# Nanobody mutations against a DNA-binding response regulator

The target is a DNA-binding response regulator from Nocardioidaceae.

Target sequence: MISVLLADGHDVVRVGVRTVLQPEPDIEVVGEARTAAEARPLIATLRPDVLILDAHLPDSSGVALCREALAIKSDIRCMILATDADDEVMSQAIMAGAAGYVLKQIEATSLVSGVRLVASGHTLFDPEAAAKVVHNVEERRRMHEVVAELTPQQRRILVLLAEGISNRQIADRLVLAEKTVKNHITGLLAKLGVSHRTQAALMASQLLEDGVVPRPAPPADDTRQVKGPGPNGGPVPPHPRGPAPSRASNRSR

Starting nanobody, numbered sequentially along the chain: EVQLVESGGGLVQPGGSLTLSCAASGFSVSTVMMAWYRQAPGKKRELVAGIQHSGRTYYMDSVKGRFTISRDNAKNSVYLQMNSLRAEDTAVYYCAAVNPTVPGEIYWGQGTLVTVSS

Modelled complex:
């Protein structure tokens, strides 16, 4: 006997799933919930074999409820039902430990066999999509490690590269010599494993979008504009001629 | 009206036995999931044992082998046989029911006190 708990905010969906499952002699729908808040005490009380849950509950995501259910009973088999194929939600479901991600357009016989397969230890994900999720997680982890190895200055330059501005513009913003910026960029490219600043700029844009690199505070318009009073467009070479510390005044970096 | 009435609580010595009863009215125990919870002083209410409509039972780890949940459909009642009682089993014991056709509801009894002391 497979015990099933249904969690979905839509009455029509719950009635439909119950109507499909209830005739089956080996399946028992032991309860229903409209929200994650209702589901949590029911999961603890009923300890279902299978939790069928909507990808989008009124008060939470189905993925979040899946994680909570596994914390209550580690061998629960969660099937997430969704209205759309959504690679991001499916990736999150796989990472949360869900046993399946299926579309609500599923036929009645496929829903019944899906519950039986999931209860027996099988998963209901596209194998190619599952492999893609593993790859994306590994790539994101790798990028976190790379970003952690950047110096604070390299990180600032990385963010500015995403804006698509020139080395001179970067130098003006950071109050550095343009040659110093080029040297930082060379080290940054090496750490990122790319050979071109355009590749680094694309990577920086992705890292900001994914939240791997935190966005800097907005610049102040009125008090902290960097104005490079740079002498006539050139760096100020110090004397002597060694690596003449140009204007290397360290003002808060 | 749904009602759950627990009985059979009392004072018992360590190593003793006690049987709790839960009489249900307003629904059939054969159509719902039934469970026992307990709450010790200063602690959260916790699941002790449950019985599904199919008759499948489950227990928290600390009571496995000592406690037995059972159901009598003719008497519309659920029982908790508690053997080898320990001081740690001292609590108010609650009967609970879940109607699978009513989303999100758990019905509770008033509780019965079990005291295990020498």
């Amino acid at each position: 006997m497979i015990s099933v708990l249904l969690a979905d905010g839509h009455d029509v969906v719950r009635v439909g799933v119950r109507t499909v499952l209830q005739p089956e002699p080996d399946i028992e729908v032991v309860g229903e919930a409209r929200t994650a808040a209702e589901a949590r005490p029911l999961i603890a009380t009923l300890r279902p074999d299978v939790l069928i849950l909507d990808a989008h509950l009124p008060d939470s995501s189905g993925v979040a409820l899946c994680r909570e259910a596994l914390a209550i009973k580690s061998d629960i088999r969660c099937m997430i039902l969704a209205t759309d194929a959504d690679d991001e939600v499916m990736s999150q479901a796989i990472m949360a430990g869900a046993a399946g991600y299926v579309l609500k357009q599923i036929e009645a016989t496929s829903l019944v066999s899906g519950v039986r397969l999931v209860a027996s230890g099988h998963t209901l994900f596209d194998p190619e999509a599952a492999a893609k999720v593993v790859h994306n997680v590994e790539e994101r982890r790798r990028m976190h490690e790379v970003v952690a190895e950047l110096t604070p200055q390299q990180r600032r330059i990385l963010v500015l590269l995403a804006e698509g501005i020139s080395n001179r513009q970067i130098a003006d913003r950071l109050v550095l010599a343009e040659k110093t910026v080029k040297n930082h960029i060379t080290g940054l490219l090496a750490k990122l494993g790319v050979s071109h600043r355009t590749q680094a700029a694309l990577m920086a844009s992705q890292l900001l979008e994914d939240g791997v690199v935190p966005r800097p505070a907005p610049p102040a318009d009125d008090t902290r504009q960097v104005k490079g009073p740079g002498p006539n467009g050139g760096p100020v070479p110090p004397h002597p001629r060694g690596p003449a510390p140009s204007r290397a005044s360290n003002r808060s970096r | 009206e749904v009602q759950l009435v627990e009985s059979g609580g009392g004072l018992v010595q360590p190593g003793g036995s006690l049987t709790l009863s839960c009489a249900a009215s307003g629904f059939s125990v054969s159509t719902v999931m039934m469970a026992w919870y307990r709450q010790a002083p200063g602690k959260k209410r916790e699941l002790v044992a449950g019985i599904q409509h199919s008759g499948r039972t489950y227990y928290m780890d600390s009571v496995k082998g000592r406690f037995t949940i059972s159901r009598d459909n003719a008497k519309n009642s659920v029982y908790l046989q508690m053997n080898s009682l320990r001081a740690e089993d001292t609590a108010v014991y609650y009967c609970a029911a879940v109607n699978p056709t009513v989303p999100g509801e758990i019905y509770w009894g008033q509780g019965t006190l079990v005291t295990v002391s020498s």

All structures and binding changes here come from computer predictions, not from measurements.

## CDR1 and the CDR3 loop

Q: After the binder mutations M33->F/P103->R, does predicted binding go down?

A: Yes, it goes down. In the starting design, binder M33 rests against target L46, and binder P103 lies against target E32, A33 and R34. The candidate cannot be placed reliably on the target, so its new contacts are unknown. Both replacements are bulkier and may fit poorly, but neither can be blamed alone. The starting design stays.

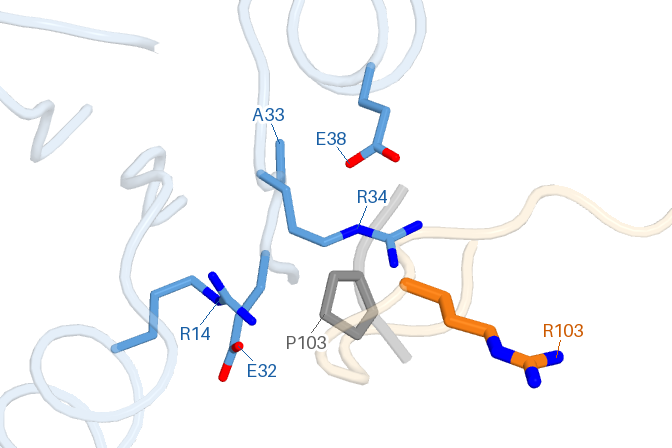
P103->R laid onto the earlier design's pose, with the old side chain gray, the new one orange, and target residues, including E32, A33 and R34, blue. The close-ups each come from a single predicted structure, whose polar contacts are dashed; the description keeps to bonds found in a majority of the models.

Q: True or false: P103->W would boost the binder's predicted affinity.

A: False; predicted affinity falls, and the mutation is dropped. No dependable bound arrangement emerges with tryptophan. Proline is compact and restricts the backbone, so it plausibly shapes CDR3 to fit target E32, A33 and R34 in a way that a large aromatic residue cannot.

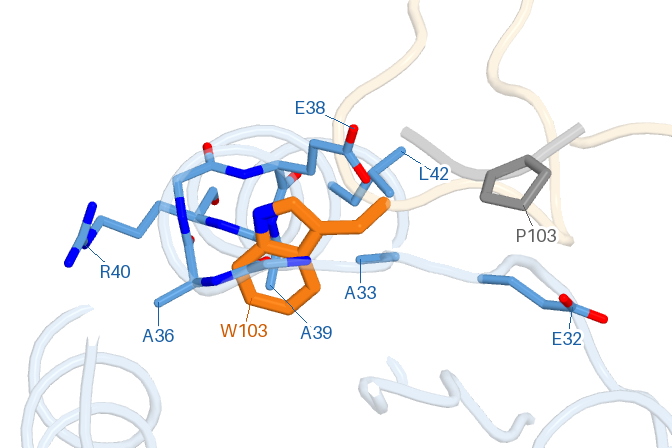
P103->W laid onto the earlier design's pose, near target residues including E32, A33 and E38.

## CDR2 and the neighboring loops

Q: What is the verdict on H53->V in the binder?

A: Beneficial, with a large predicted gain. Binder H53 touches and hydrogen-bonds to E28, on a target strand, whereas V53 bonds to E28 through its backbone. Elsewhere, binder Y37 gains a hydrogen bond to the backbone of target T45, and binder Y58 gains contact with target L46. The smaller side chain may let CDR2 settle more comfortably. This candidate becomes the best design so far.

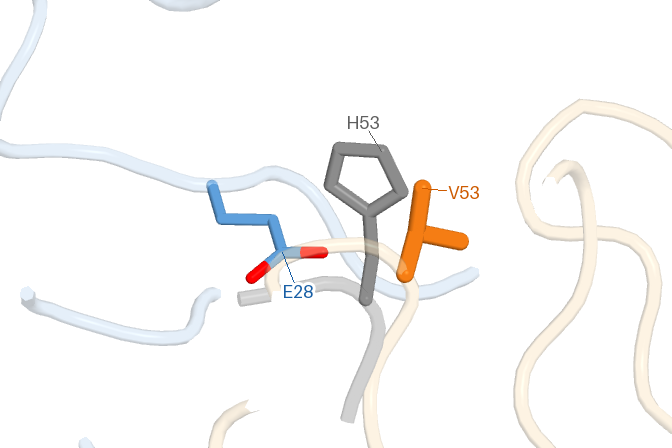
H53->V beside target E28.

Q: Is Y58->I/I106->L bad news for the binder's predicted affinity?

A: Yes, very bad news, and neither mutation is kept. Binder Y58, in CDR2, hydrogen-bonds to the backbone of target T45 and leans on target L46 and R47. Binder I106, in CDR3, meets P41 and L42 on a target helix. The candidate has no trustworthy pose. Isoleucine lacks tyrosine's ring and hydroxyl, while leucine at 106 branches differently, and either could matter.

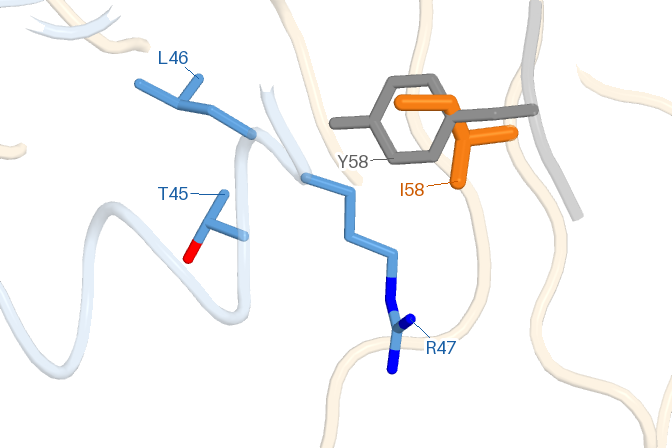
Y58->I beside target T45, L46 and R47.

Q: After V29->I/Y58->L in the binder, does modelled binding weaken?

A: Yes, it weakens sharply, so the best design so far stands. Binder V29, in CDR1, has no consistent contact with the target, while Y58 engages target T45, L46 and R47. The candidate's placement is too uncertain to read. Losing the tyrosine is the likelier cause, although the mutation at 29 could disturb its own loop.

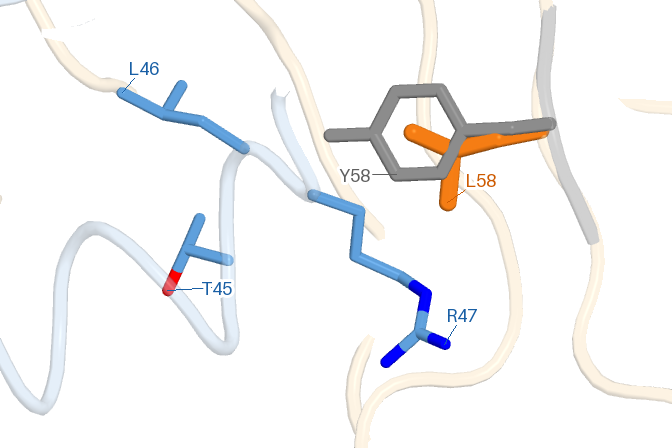
Y58->L laid onto the earlier design's pose, with target T45, L46 and R47.

Q: True or false: Q52->D/I106->R would raise the binder's computed affinity.

A: False; computed affinity drops steeply, and the pair is discarded. Binder Q52, in CDR2, touches target V30, and binder I106 sits against target P41 and L42. No reliable complex is predicted for the candidate. Both mutations put a charge beside nonpolar target residues, which may be costly, but their effects cannot be separated.

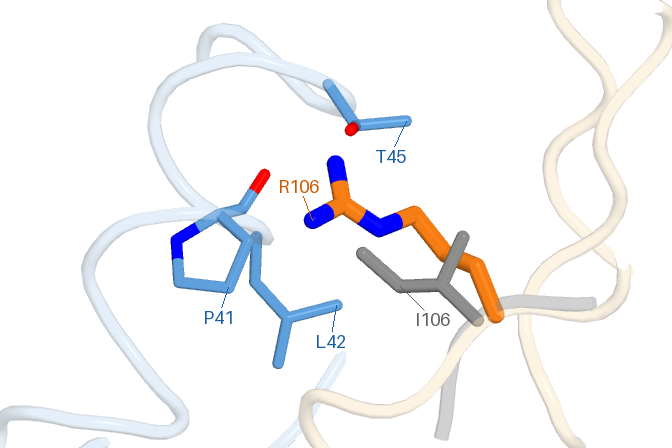
I106->R laid onto the earlier design's pose, with target P41, L42 and T45.

## The middle of CDR3

Q: What is the verdict on the binder mutations T101->S/P103->L?

A: Strongly detrimental to predicted binding, so neither is carried forward. Binder T101 only grazes target R18, whereas P103 fits against target E32 and R34. The candidate finds no convincing position on the target. Given the result for P103->W, the lost proline is a reasonable suspect, though serine may contribute.

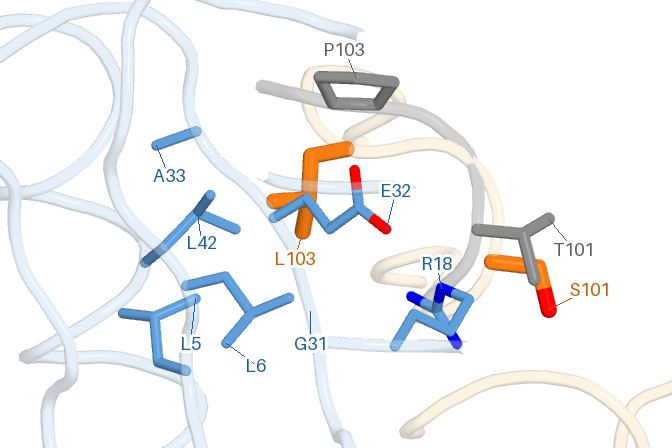
T101->S/P103->L laid onto the earlier design's pose, near target residues including R18, E32 and A33.

Q: Is P100->M/P103->H in the binder bad news for modelled binding?

A: Yes, the predicted loss is large, and both prolines stay. Binder P100 contacts target V30 and hydrogen-bonds through its backbone to target R18, while P103 meets target E32 and R34. The new contacts cannot be assigned with confidence. Removing two prolines may leave CDR3 too flexible to hold its shape against the target.

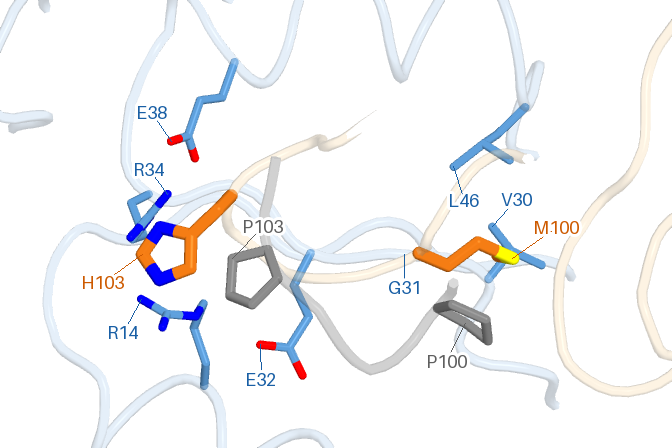
P100->M/P103->H laid onto the earlier design's pose, near target residues including V30, E32 and R34.

## Around the target's strands and the end of its helix

Q: After M33->V/S54->D in the binder, does predicted binding go down?

A: No, it goes up instead, making this the best design so far. Binder M33 touches target L46, while V33 touches both L46 and V30. In CDR2, binder S54 has backbone and side-chain hydrogen bonds to target E28, which D54 trades for contact with target M1.

Elsewhere, binder Q52 gains hydrogen bonds to the backbone of target L46 and R47, and binder V98 reaches target T45. Binder Y37 loses its bond to the target T45 backbone, and binder L47 and Y58 lose contact with target R47 and L46, respectively. Valine may allow a closer fit, but the pair does not establish which mutation helps.

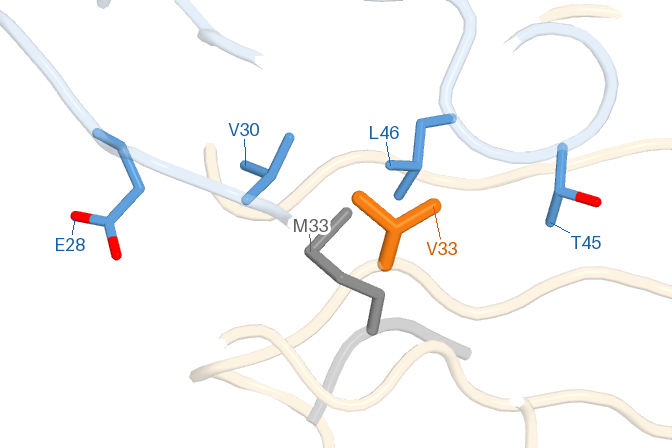
M33->V with target E28, V30, T45 and L46.

Q: True or false: Y58->L alone would boost the binder's expected affinity.

A: False; expected affinity falls a long way, and Y58 is retained. The tyrosine bonds to the backbone of target T45 and lies against target R47, while the leucine candidate has no credible pose. This isolates position 58 and suggests that a nonpolar side chain is not enough: the ring, the hydroxyl or both appear to matter.

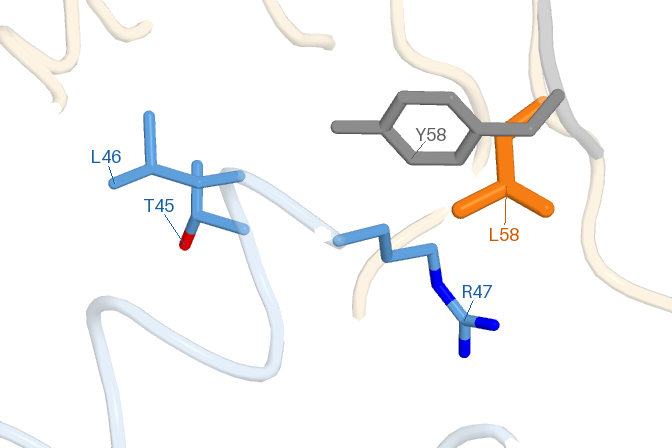
Y58->L laid onto the earlier design's pose, beside target T45, L46 and R47.

Q: What is the verdict on Q52->Y in the binder?

A: Detrimental in the prediction, so Q52 stays in the best design so far. Tyrosine keeps glutamine's hydrogen bonds to the backbone of target L46 and R47, adds one to target S3, and rests against S3 and V30. Binder Y37 regains its bond to the target T45 backbone and binder L47 again meets target R47, but binder P100 loses target V30. These mostly richer contacts do not explain the decline.

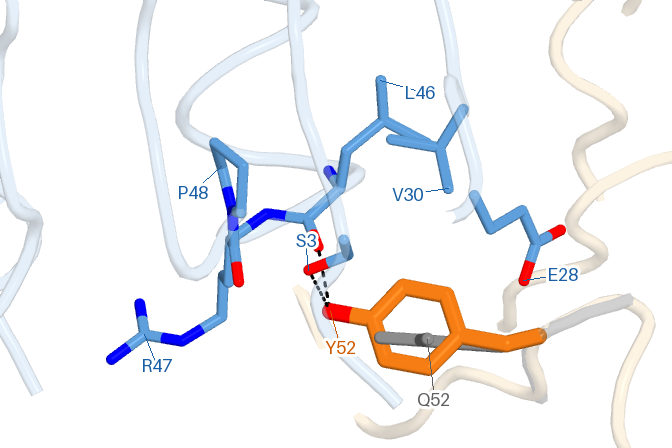
Q52->Y with the old binder laid onto the new pose, near target residues including S3, V30, L46 and R47.

Q: Is V102->E bad news for the binder's computed affinity?

A: Yes, it is bad news, and the candidate is set aside. Whether valine or glutamate, this CDR3 residue only brushes target E32, so the contacts offer no clear reason for the predicted loss.

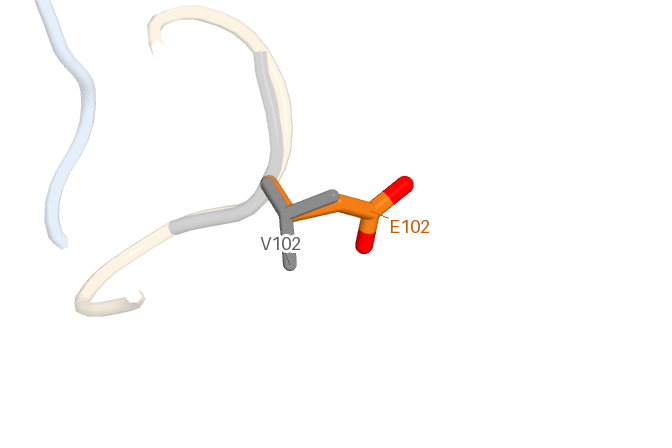
V102->E, with no target residue close enough to be drawn.

Q: After Q52->Y/V102->E together in the binder, does modelled binding go down?

A: No, it rises, and the pair joins the best design so far. Binder Y52 again keeps the bonds to the target L46 and R47 backbone, bonds to target S3, and touches S3 and V30. Binder E102, like valine before it, hardly reaches target E32.

Binder V53 regains its backbone bond to target E28, and the Y37 and L47 contacts return as they do with Y52 alone. Binder V33, V98 and P103 lose contact with target V30, T45 and A33, respectively. Two mutations that each lower predicted binding thus raise it together. A small shift in seating is possible, but the contacts do not settle the cause.

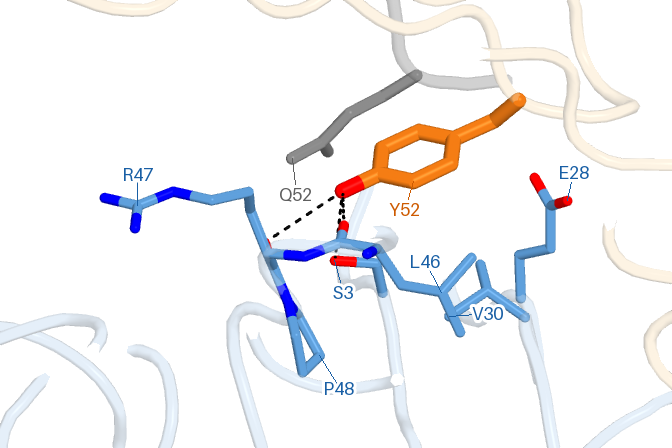
Q52->Y among target S3, E28, V30, L46, R47 and P48.

Q: True or false: D54->S/T57->A would boost the binder's predicted affinity.

A: True, predicted affinity goes up, and both mutations are kept. Binder D54 touches target M1 and E28 and bonds to E28 through its backbone, but this brings two negative charges close together. S54 keeps the backbone bond and adds a side-chain hydrogen bond to E28. Binder position 57, also in CDR2, makes no lasting target contact before or after.

Binder Y52 and P103 gain contact with target E28 and A33, respectively, while binder Y37 loses its bond to the target T45 backbone. Relief of charge repulsion is a plausible reason for the gain, which would suggest that the earlier M33->V/S54->D pair succeeds despite its aspartate. Neither mutation is tested alone, however.

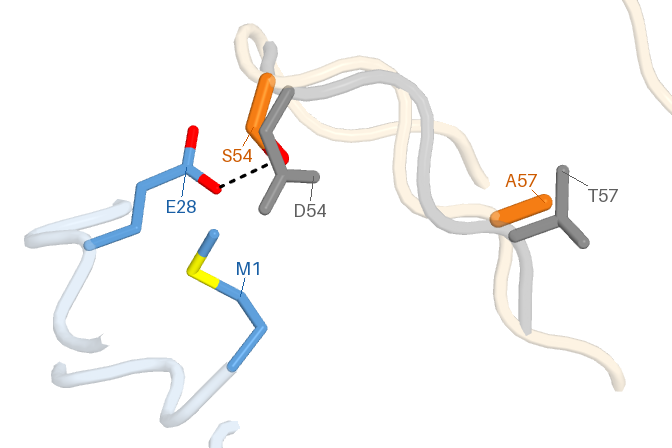
D54->S/T57->A with target M1 and E28.

## What this target wants from a binder

The best design overall carries M33->V/Q52->Y/H53->V/T57->A/V102->E. Its predicted binding is far better than that of the starting design, and its interface is modelled with confidence.

Final sequence: EVQLVESGGGLVQPGGSLTLSCAASGFSVSTVVMAWYRQAPGKKRELVAGIYVSGRAYYMDSVKGRFTISRDNAKNSVYLQMNSLRAEDTAVYYCAAVNPTEPGEIYWGQGTLVTVSS

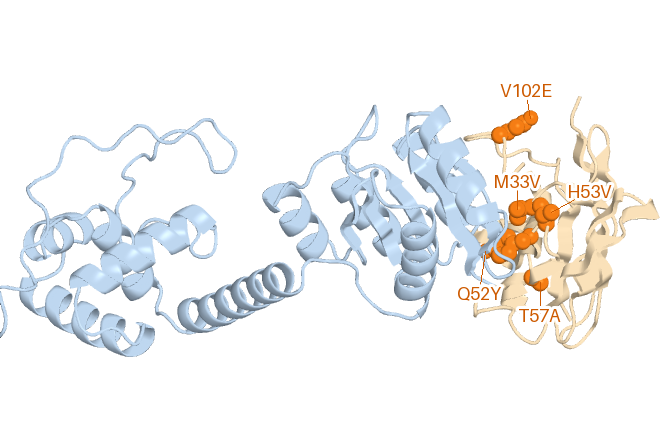
The whole final complex, with the target pale blue, the binder pale orange, and side chains that differ from the start as orange spheres.

In CDR2, the predictions favor small residues facing target E28: valine at 53 and, less certainly, neutral serine at 54, both offering backbone hydrogen bonds. They favor tyrosine at 58, which bonds to the target T45 backbone and covers L46 and R47. Binder Y52 spans target S3, E28, V30 and the L46 and R47 backbone, but is favored over glutamine only alongside binder E102. Binder R56 forms a salt bridge with target D49, and framework Y37 bonds to target T45, though neither is varied here.

Modest nonpolar side chains at binder V33, V98 and I106 cover the target's helical patch of P41, L42 and L46. In CDR3, the predictions favor keeping P103 against target R14 and E32 to R34, and probably P100 against target V30, while binder G104 pairs backbone to backbone with target E32.

The predictions argue against aliphatic replacements for binder Y58 and bulky replacements for P103. On the weaker evidence of paired mutations, they also discourage charges at binder 52 and 106 and an acidic side chain beside target E28.